A phenylalanine set just before an aspartate on a helix marked this site on a MarR family DNA-binding transcriptional regulator from Actinomycetota. An 81-residue minibinder was varied against it. All structures and binding changes described here were computed predictions, not measurements.

Target sequence: MTTSTTPPPQTMTRWLTTEQQVLWRSFLGGATVFFDQLDRDLRREHDISMPEYEILVRLSEAEDQTLRMAVIASSVAHSRSRVTHTIARMEKAGLVERASCLSDGRGVNAHLTEAGMDKLRDAAHTHVTGVREYLLDNATDEEFEVIGRVFERVVTALGGHRM

Starting binder sequence: MTQAEMVEYVEAIIARLFSDPNVSPEKRAAQNRYSRLGLRFVRGEKTPELAEEIRAAADRLIDEFDFNGMKLKLLTTLILQ

Folding the sequences together gives this model.
């Protein structure tokens, strides 16, 4: 699974060492509980889930605060049925709405409302506090910088165009 | 990490993720099925067929019961190690 070196000519699986396997499992378990805690804090304090928060962020960064539903699904890496359900909940809560003026009528757009932007601004304090407390306070500045550079390279190696 | 330590590690994470006591009987059953399948794999039943059952059980939780997909995909990756 680690591919930081020149690919082998073709034949042999480069298995993780025992030490690498322990670290890999620590990453998976740590990431799981980290994201679980961020989600819990958002639900408790703002009545939104982590996926809803991610959608608010994506919309706030988009031109005219509007994205097609298919673009939202790909950007947050969720199934279409899950994104449809999530958007429906957010629409009922007044956080998003269909953006009819910017579409050609063939797809469904989601537009961030003023209430949705206000929710994002309030929730961002909770989210950043959690990222700080649960991740950054458990790392040195150098460790966090290394993490950022590693995942930048991972994105480049696997996709490149998503950014 | 020993097998016993891995089982305890995964059990603790599962218990955390499925800690809400106020879920429907159908959601509870889906959570329990995912958990039982996952622990069989961690305890040594490491077959491709069981791995696919675990992925399907995770997908059901995400799609039918509004479980957060990021957390469950990470946990499933951990289980299938």
């Amino acid at each position: 699974m680690t591919t930081s070196t020149t690919p082998p000519p073709q034949t042999m699986t480069r298995w993780l060492t025992t030490e690498q396997q322990v670290l890999w499992r620590s990453f998976l378990g740590g990431a799981t509980v980290f994201f679980d805690q961020l989600d819990r804090d958002l639900r408790r304090e703002h009545d939104i889930s982590m996926p809803e928060y991610e959608i608010l962020v994506r919309l706030s960064e988009a031109e005219d605060q509007t994205l097609r539903m298919a673009v939202i699904a790909s950007s947050v890496a969720h199934s279409r049925s899950r994104v449809t359900h999530t958007i429906a909940r957010m629409e009922k809560a007044g956080l998003v709405e269909r953006a009819s003026c910017l579409s050609d009528g063939r797809g469904v757009n989601a537009h961030l409302t003023e209430a949705g932007m206000d929710k994002l601004r309030d929730a961002a304090h909770t989210h950043v506090t959690g990222v700080r407390e649960y991740l950054l306070d458990n790392a040195t500045d150098e460790e966090f910088e290394v993490i950022g550079r590693v995942f930048e390279r991972v994105v480049t190696a696997l996709g490149g165009h998503r950014m | 990490m020993t097998q016993a330590e891995m089982v305890e590690y995964v059990e603790a994470i599962i218990a955390r993720l499925f800690s809400d006591p106020n879920v429907s009987p159908e959601k509870r059953a889906a959570q329990n099925r995912y958990s039982r399948l996952g622990l069989r794999f961690v305890r040594g039943e490491k077959t491709p067929e069981l791995a696919e059952e675990i992925r399907a059980a995770a997908d059901r939780l995400i799609d039918e019961f509004d479980f957060n997909g990021m957390k469950l995909k990470l946990l499933t990756t951990l289980i299938l190690q």

The binder laid its first and fourth helices along the target helix running from Trp24 to Arg40. Each candidate introduced substitutions into the running best, initially this starting binder.

L17H replaced a first-helix leucine that rested on the target's Thr32 and Asp36. Relative to the running best, the candidate was predicted to bind far worse. No reliable pose emerged, perhaps because a polar ring fitted poorly where an aliphatic side chain had been.

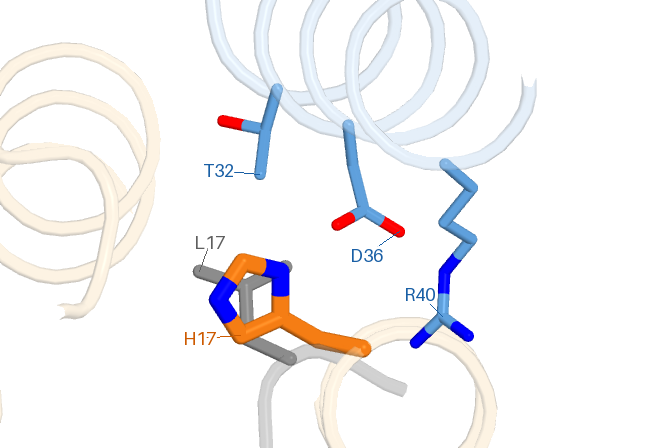
L17H, with the old side chain gray, the new one orange, and target Thr32, Asp36 and Arg40 blue. Here and below, any dashes link polar atoms that lie close in one sampled model; a bond that most other predictions lack is treated as absent in the text.

R16M/L78P altered both helices. Binder Arg16 had touched the target's Val33, paired with Asp36 and hydrogen-bonded to Gln37 and Arg40, while binder Leu78 lay against target Arg25 and Leu28. According to the model, recognition was severely impaired. The complex could not be placed with confidence; lost polar bonds and a proline-distorted helix were both plausible causes.

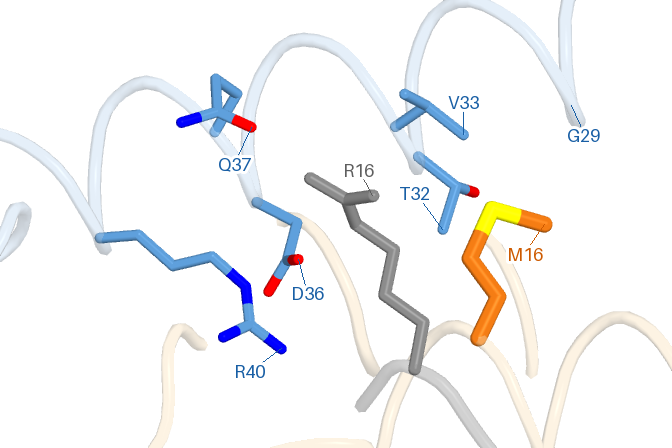
R16M beside target Val33, Asp36, Gln37 and Arg40.

M6F/M70Q exchanged a first-helix methionine lying on target Arg25 and a fourth-helix methionine lying on target Phe35. Predicted affinity improved, and this candidate became the running best. Both new residues kept the same partners. An aromatic face may have suited the flat end of the arginine, but neither substitution could be credited alone.

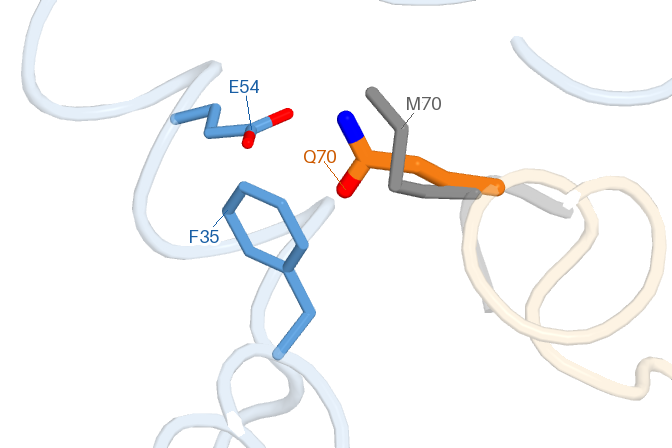
M70Q with target Phe35 and Glu54.

F6A/L74Y trimmed that new ring beside target Arg25 and enlarged a fourth-helix leucine seated on the target's Ala31, Thr32 and Phe35. With these swapped in, the modelled binder ended up much weaker. Its Ala6 made no lasting contact, whereas Tyr74 retained the leucine's neighbours. Lost packing, a hydroxyl in a largely nonpolar patch, or both may have been responsible.

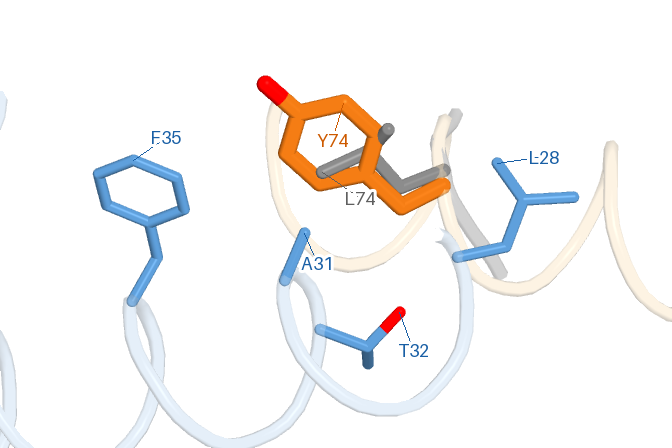
L74Y among target Leu28, Ala31, Thr32 and Phe35.

Q81K changed the binder's terminal glutamine, which hydrogen-bonded to the target's Trp24 and leaned on Leu28. Binding was predicted to be worse than that of the running best. The lysine instead made backbone hydrogen bonds with target Gln21 and Arg25, apparently a poor trade that also brought positive charge near an arginine.

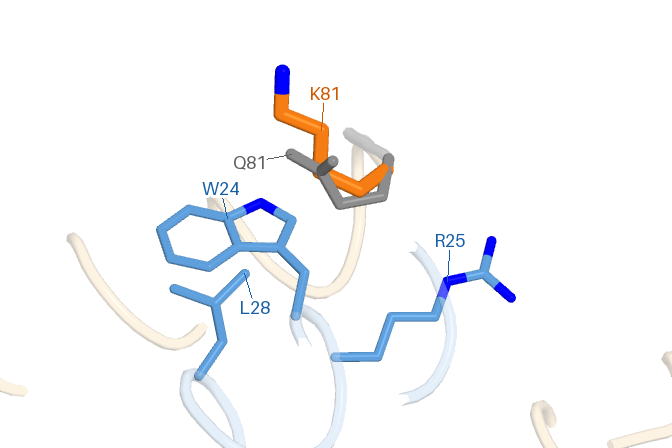
Q81K near target Trp24, Arg25 and Leu28.

S19E/Q70F replaced a loop serine hydrogen-bonded to target Arg40 and the glutamine on target Phe35. The model suggested that recognition was essentially unchanged, and the pair was not kept. The glutamate formed a salt bridge with Arg40, and the phenylalanine met Phe35. The ion pair may barely have repaid the cost of shedding water, or the substitutions may have offset each other.

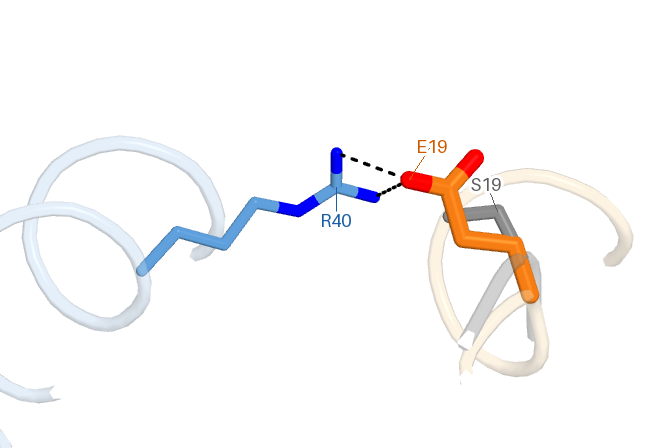
S19E beside target Arg40.

F6W/Y9E altered first-helix aromatics that covered the target's Arg25 and Gly29, respectively. Computed affinity declined. The tryptophan stayed on Arg25, but the glutamate found no stable partner, and nearby packing shifted, with binder Ile13 leaving target Gly29. Glycine exposes a flat stretch of helix that a ring can cover, so losing the tyrosine was a likely, though unisolated, cause.

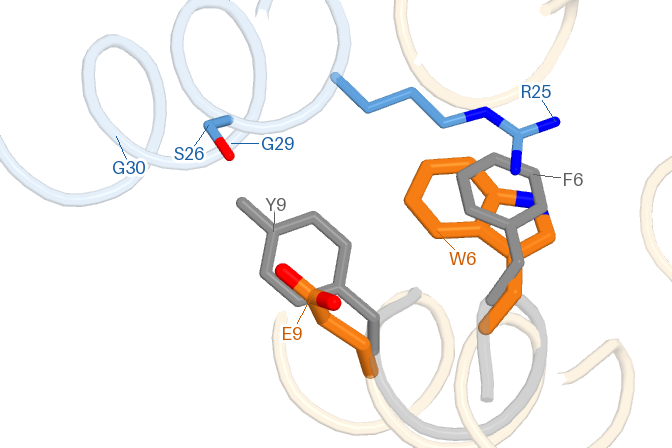
F6W/Y9E with target Arg25, Ser26, Gly29 and Gly30.

I13L/L75Y changed the isoleucine spanning the target's Gly29, Thr32 and Val33, along with a fourth-helix leucine that only grazed Thr32. The result was a much weaker binder in the prediction. The new leucine reached only Val33. The tyrosine pressed on Thr32 and hydrogen-bonded to target Asp36, while binder Leu17 lost its hold on both. The larger ring may have wedged the first helix away.

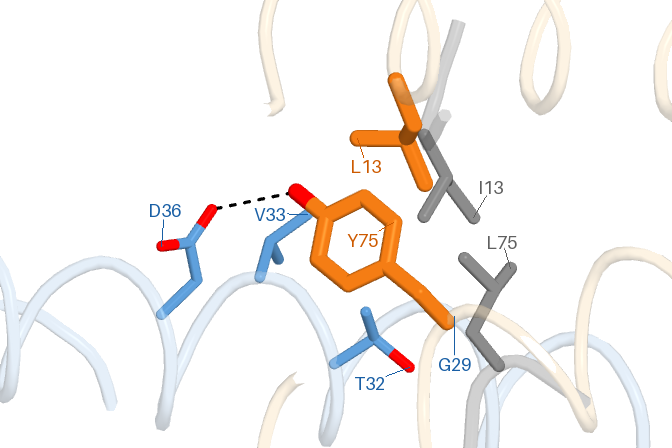
I13L/L75Y alongside target Gly29, Thr32, Val33 and Asp36.

M1R/F6G/L17R replaced the initial methionine, which brushed target Val22, the phenylalanine on target Arg25, and the leucine on target Thr32 and Asp36. Against the running best, far worse binding was predicted, with no dependable pose. As with histidine earlier, a polar replacement for binder Leu17 may have spoiled the packing, although glycine could also have loosened the first helix.

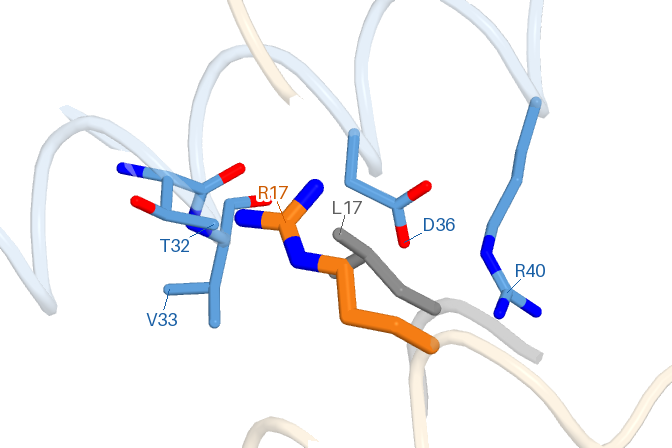
L17R laid onto the earlier design's pose, with target Thr32, Val33, Asp36 and Arg40.

L74F acted alone on the leucine over the target's Ala31, Thr32 and Phe35. Modelled recognition stayed about the same, and the leucine was retained. The phenylalanine kept those contacts and also reached target Phe27. There was evidently room for a ring, which suggested that the decline with F6A/L74Y arose from the hydroxyl or the alanine.

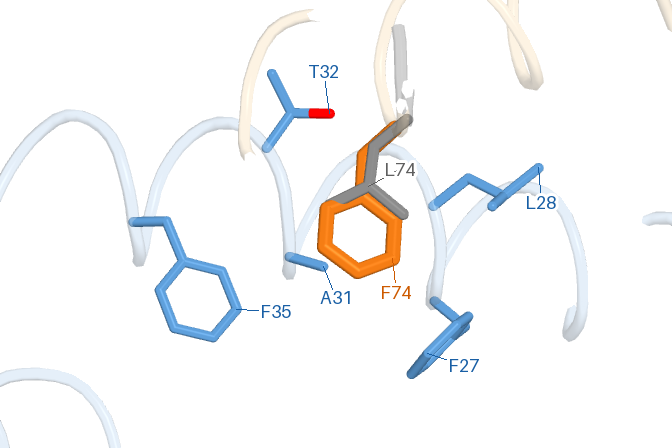
L74F among target Phe27, Leu28, Ala31, Thr32 and Phe35.

F6Q/Q70M replaced the ring on target Arg25 and the glutamine on target Phe35. Expected affinity fell below that of the running best. Both contacts persisted, and the binder's Gln6 even added a hydrogen bond to Arg25. That bond may have been worth less than aromatic packing, or the restored methionine may have carried the cost.

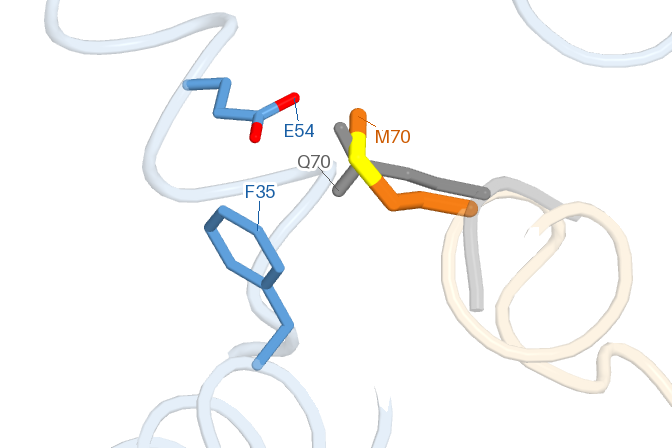
Q70M near target Phe35 and Glu54.

L75T shortened the leucine that lay at the edge of contact with target Thr32. This swap left the binder far weaker in the model, without a trustworthy pose. So marginal a contact did not explain the loss. The leucine may instead have supported the binder's own fold, a role less suited to polar, β-branched threonine.

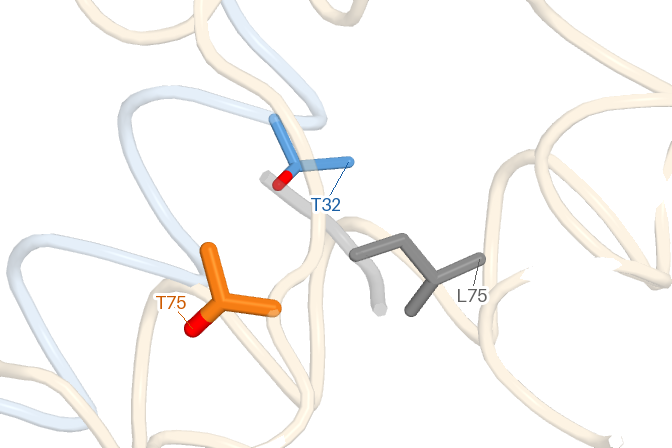
L75T superimposed on the earlier design's pose, beside target Thr32.

I62Y replaced a third-helix isoleucine that leaned on target Arg82. The candidate was predicted to bind much like the running best and was set aside. The tyrosine met the same arginine and gained no other partner, so its added bulk seemed to offer little.

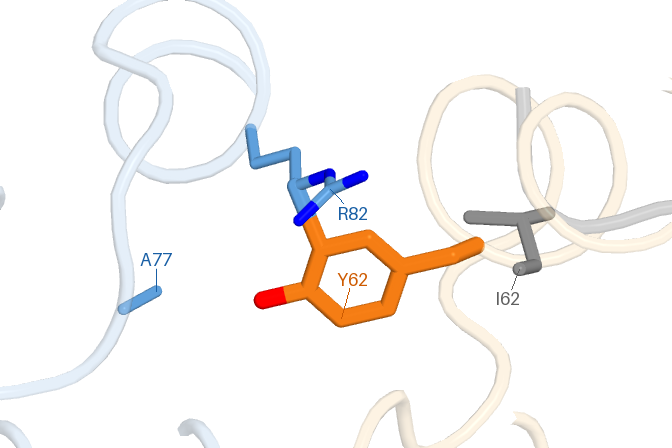
I62Y with target Ala77 and Arg82.

F6Y/Q70W/K71T changed the ring on target Arg25, the glutamine on target Phe35, and a fourth-helix lysine salt-bridged to target Asp36 and Asp39. The model indicated enhanced recognition, making this the running best. The tyrosine remained on Arg25, and the tryptophan touched the target's Phe35 and Ala77 and hydrogen-bonded to Glu54. The threonine rested on Asp36 without the salt bridges, while binder Asp66 gained one to target Arg43. A shorter residue at position 71 may have let the helix settle closer, but the contributions could not be separated.

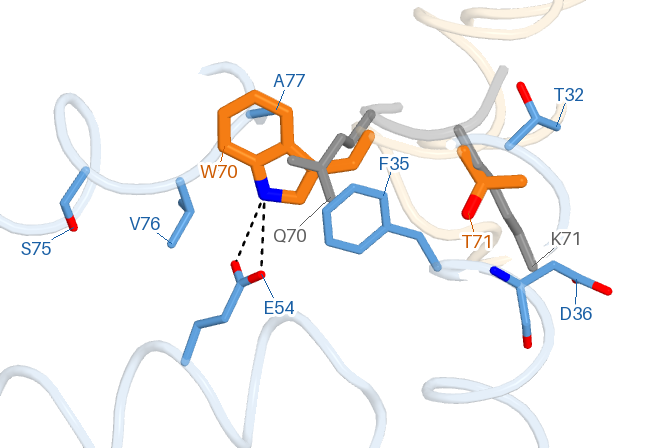
Q70W/K71T alongside target Thr32, Phe35, Asp36, Glu54 and Ala77.

W70Q removed that tryptophan from the target's Phe35, Ala77 and Glu54. Predicted affinity rose, and the substitution was carried forward. The glutamine touched only Phe35, so the contacts did not account for the gain; perhaps the bulky indole had strained the fit. The preceding improvement therefore appeared to belong to F6Y, K71T or both.

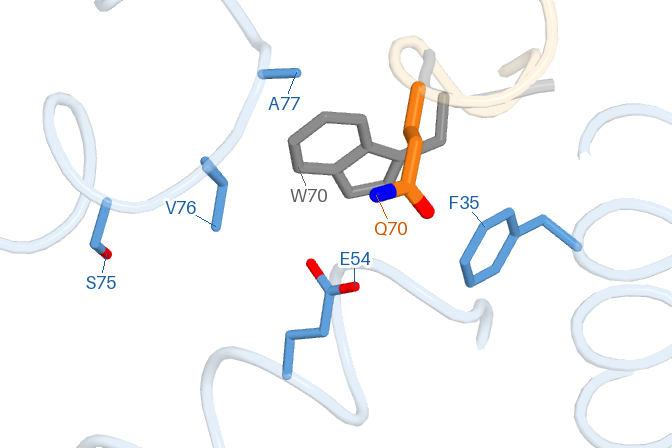
W70Q with target Phe35, Glu54 and Ala77.

L78P, this time alone, replaced the fourth-helix leucine on the target's Arg25 and Leu28. With proline swapped in, the binder was expected to be far weaker, and no convincing pose was found. Proline lacks the amide hydrogen that a helix requires, so it probably disturbed the last turn as well as removing the leucine's packing.

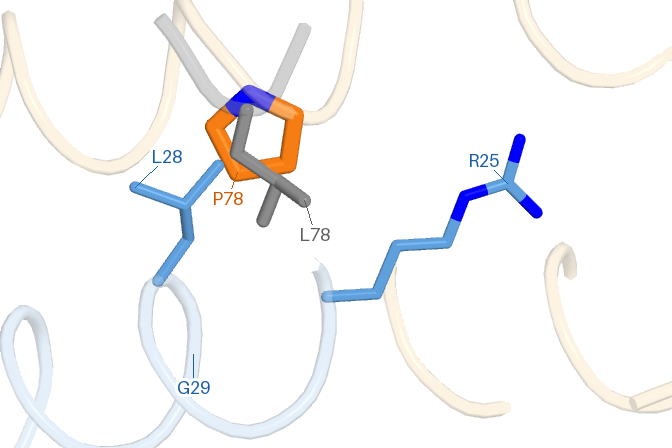
L78P near target Arg25, Leu28 and Gly29.

The best design overall was the one produced by W70Q. It differed from the start by M6Y/M70Q/K71T and was predicted to bind far better, with a confidently modelled interface.

Final binder sequence: MTQAEYVEYVEAIIARLFSDPNVSPEKRAAQNRYSRLGLRFVRGEKTPELAEEIRAAADRLIDEFDFNGQTLKLLTTLILQ

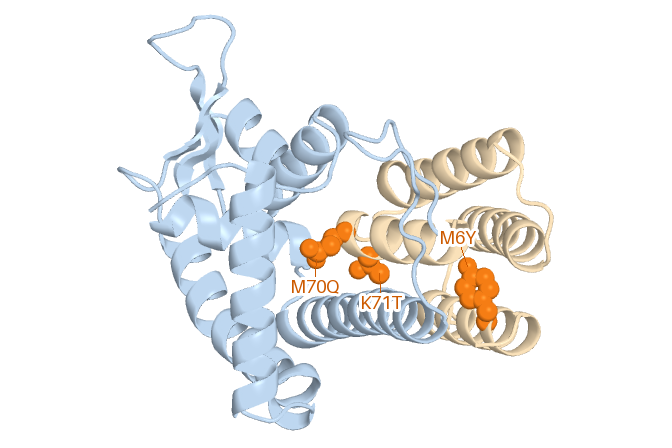
The whole final complex, with the target pale blue, the binder pale orange, and side chains that differ from the start as orange spheres.

The predictions favored a binder that covered the target helix with aromatic and aliphatic side chains. On the binder's first helix, this meant phenylalanine or tyrosine at position 6 against target Arg25, Tyr9 and Ile13 over target Gly29, and Leu17 on target Thr32 and Asp36. On the fourth, it meant leucine or phenylalanine at 74 beside target Phe35, leucine at 75, and Leu78 on target Leu28, followed by Gln81 hydrogen-bonded to target Trp24. Glutamine was preferred to tryptophan at 70, and threonine served at 71 without the lysine's salt bridges. Polar contacts bordered this core, with binder Arg16 meeting target Gln37 and binder Asp66 pairing with the target's Arg43, Arg82 and Arg89.

The predictions disfavored proline in the fourth helix, polar residues at binder positions 17 and 75, lysine at 81, and combinations that stripped the ring from 6 or 9. Added bulk or an extra hydrogen bond was no assurance of better predicted binding, particularly where existing packing was displaced.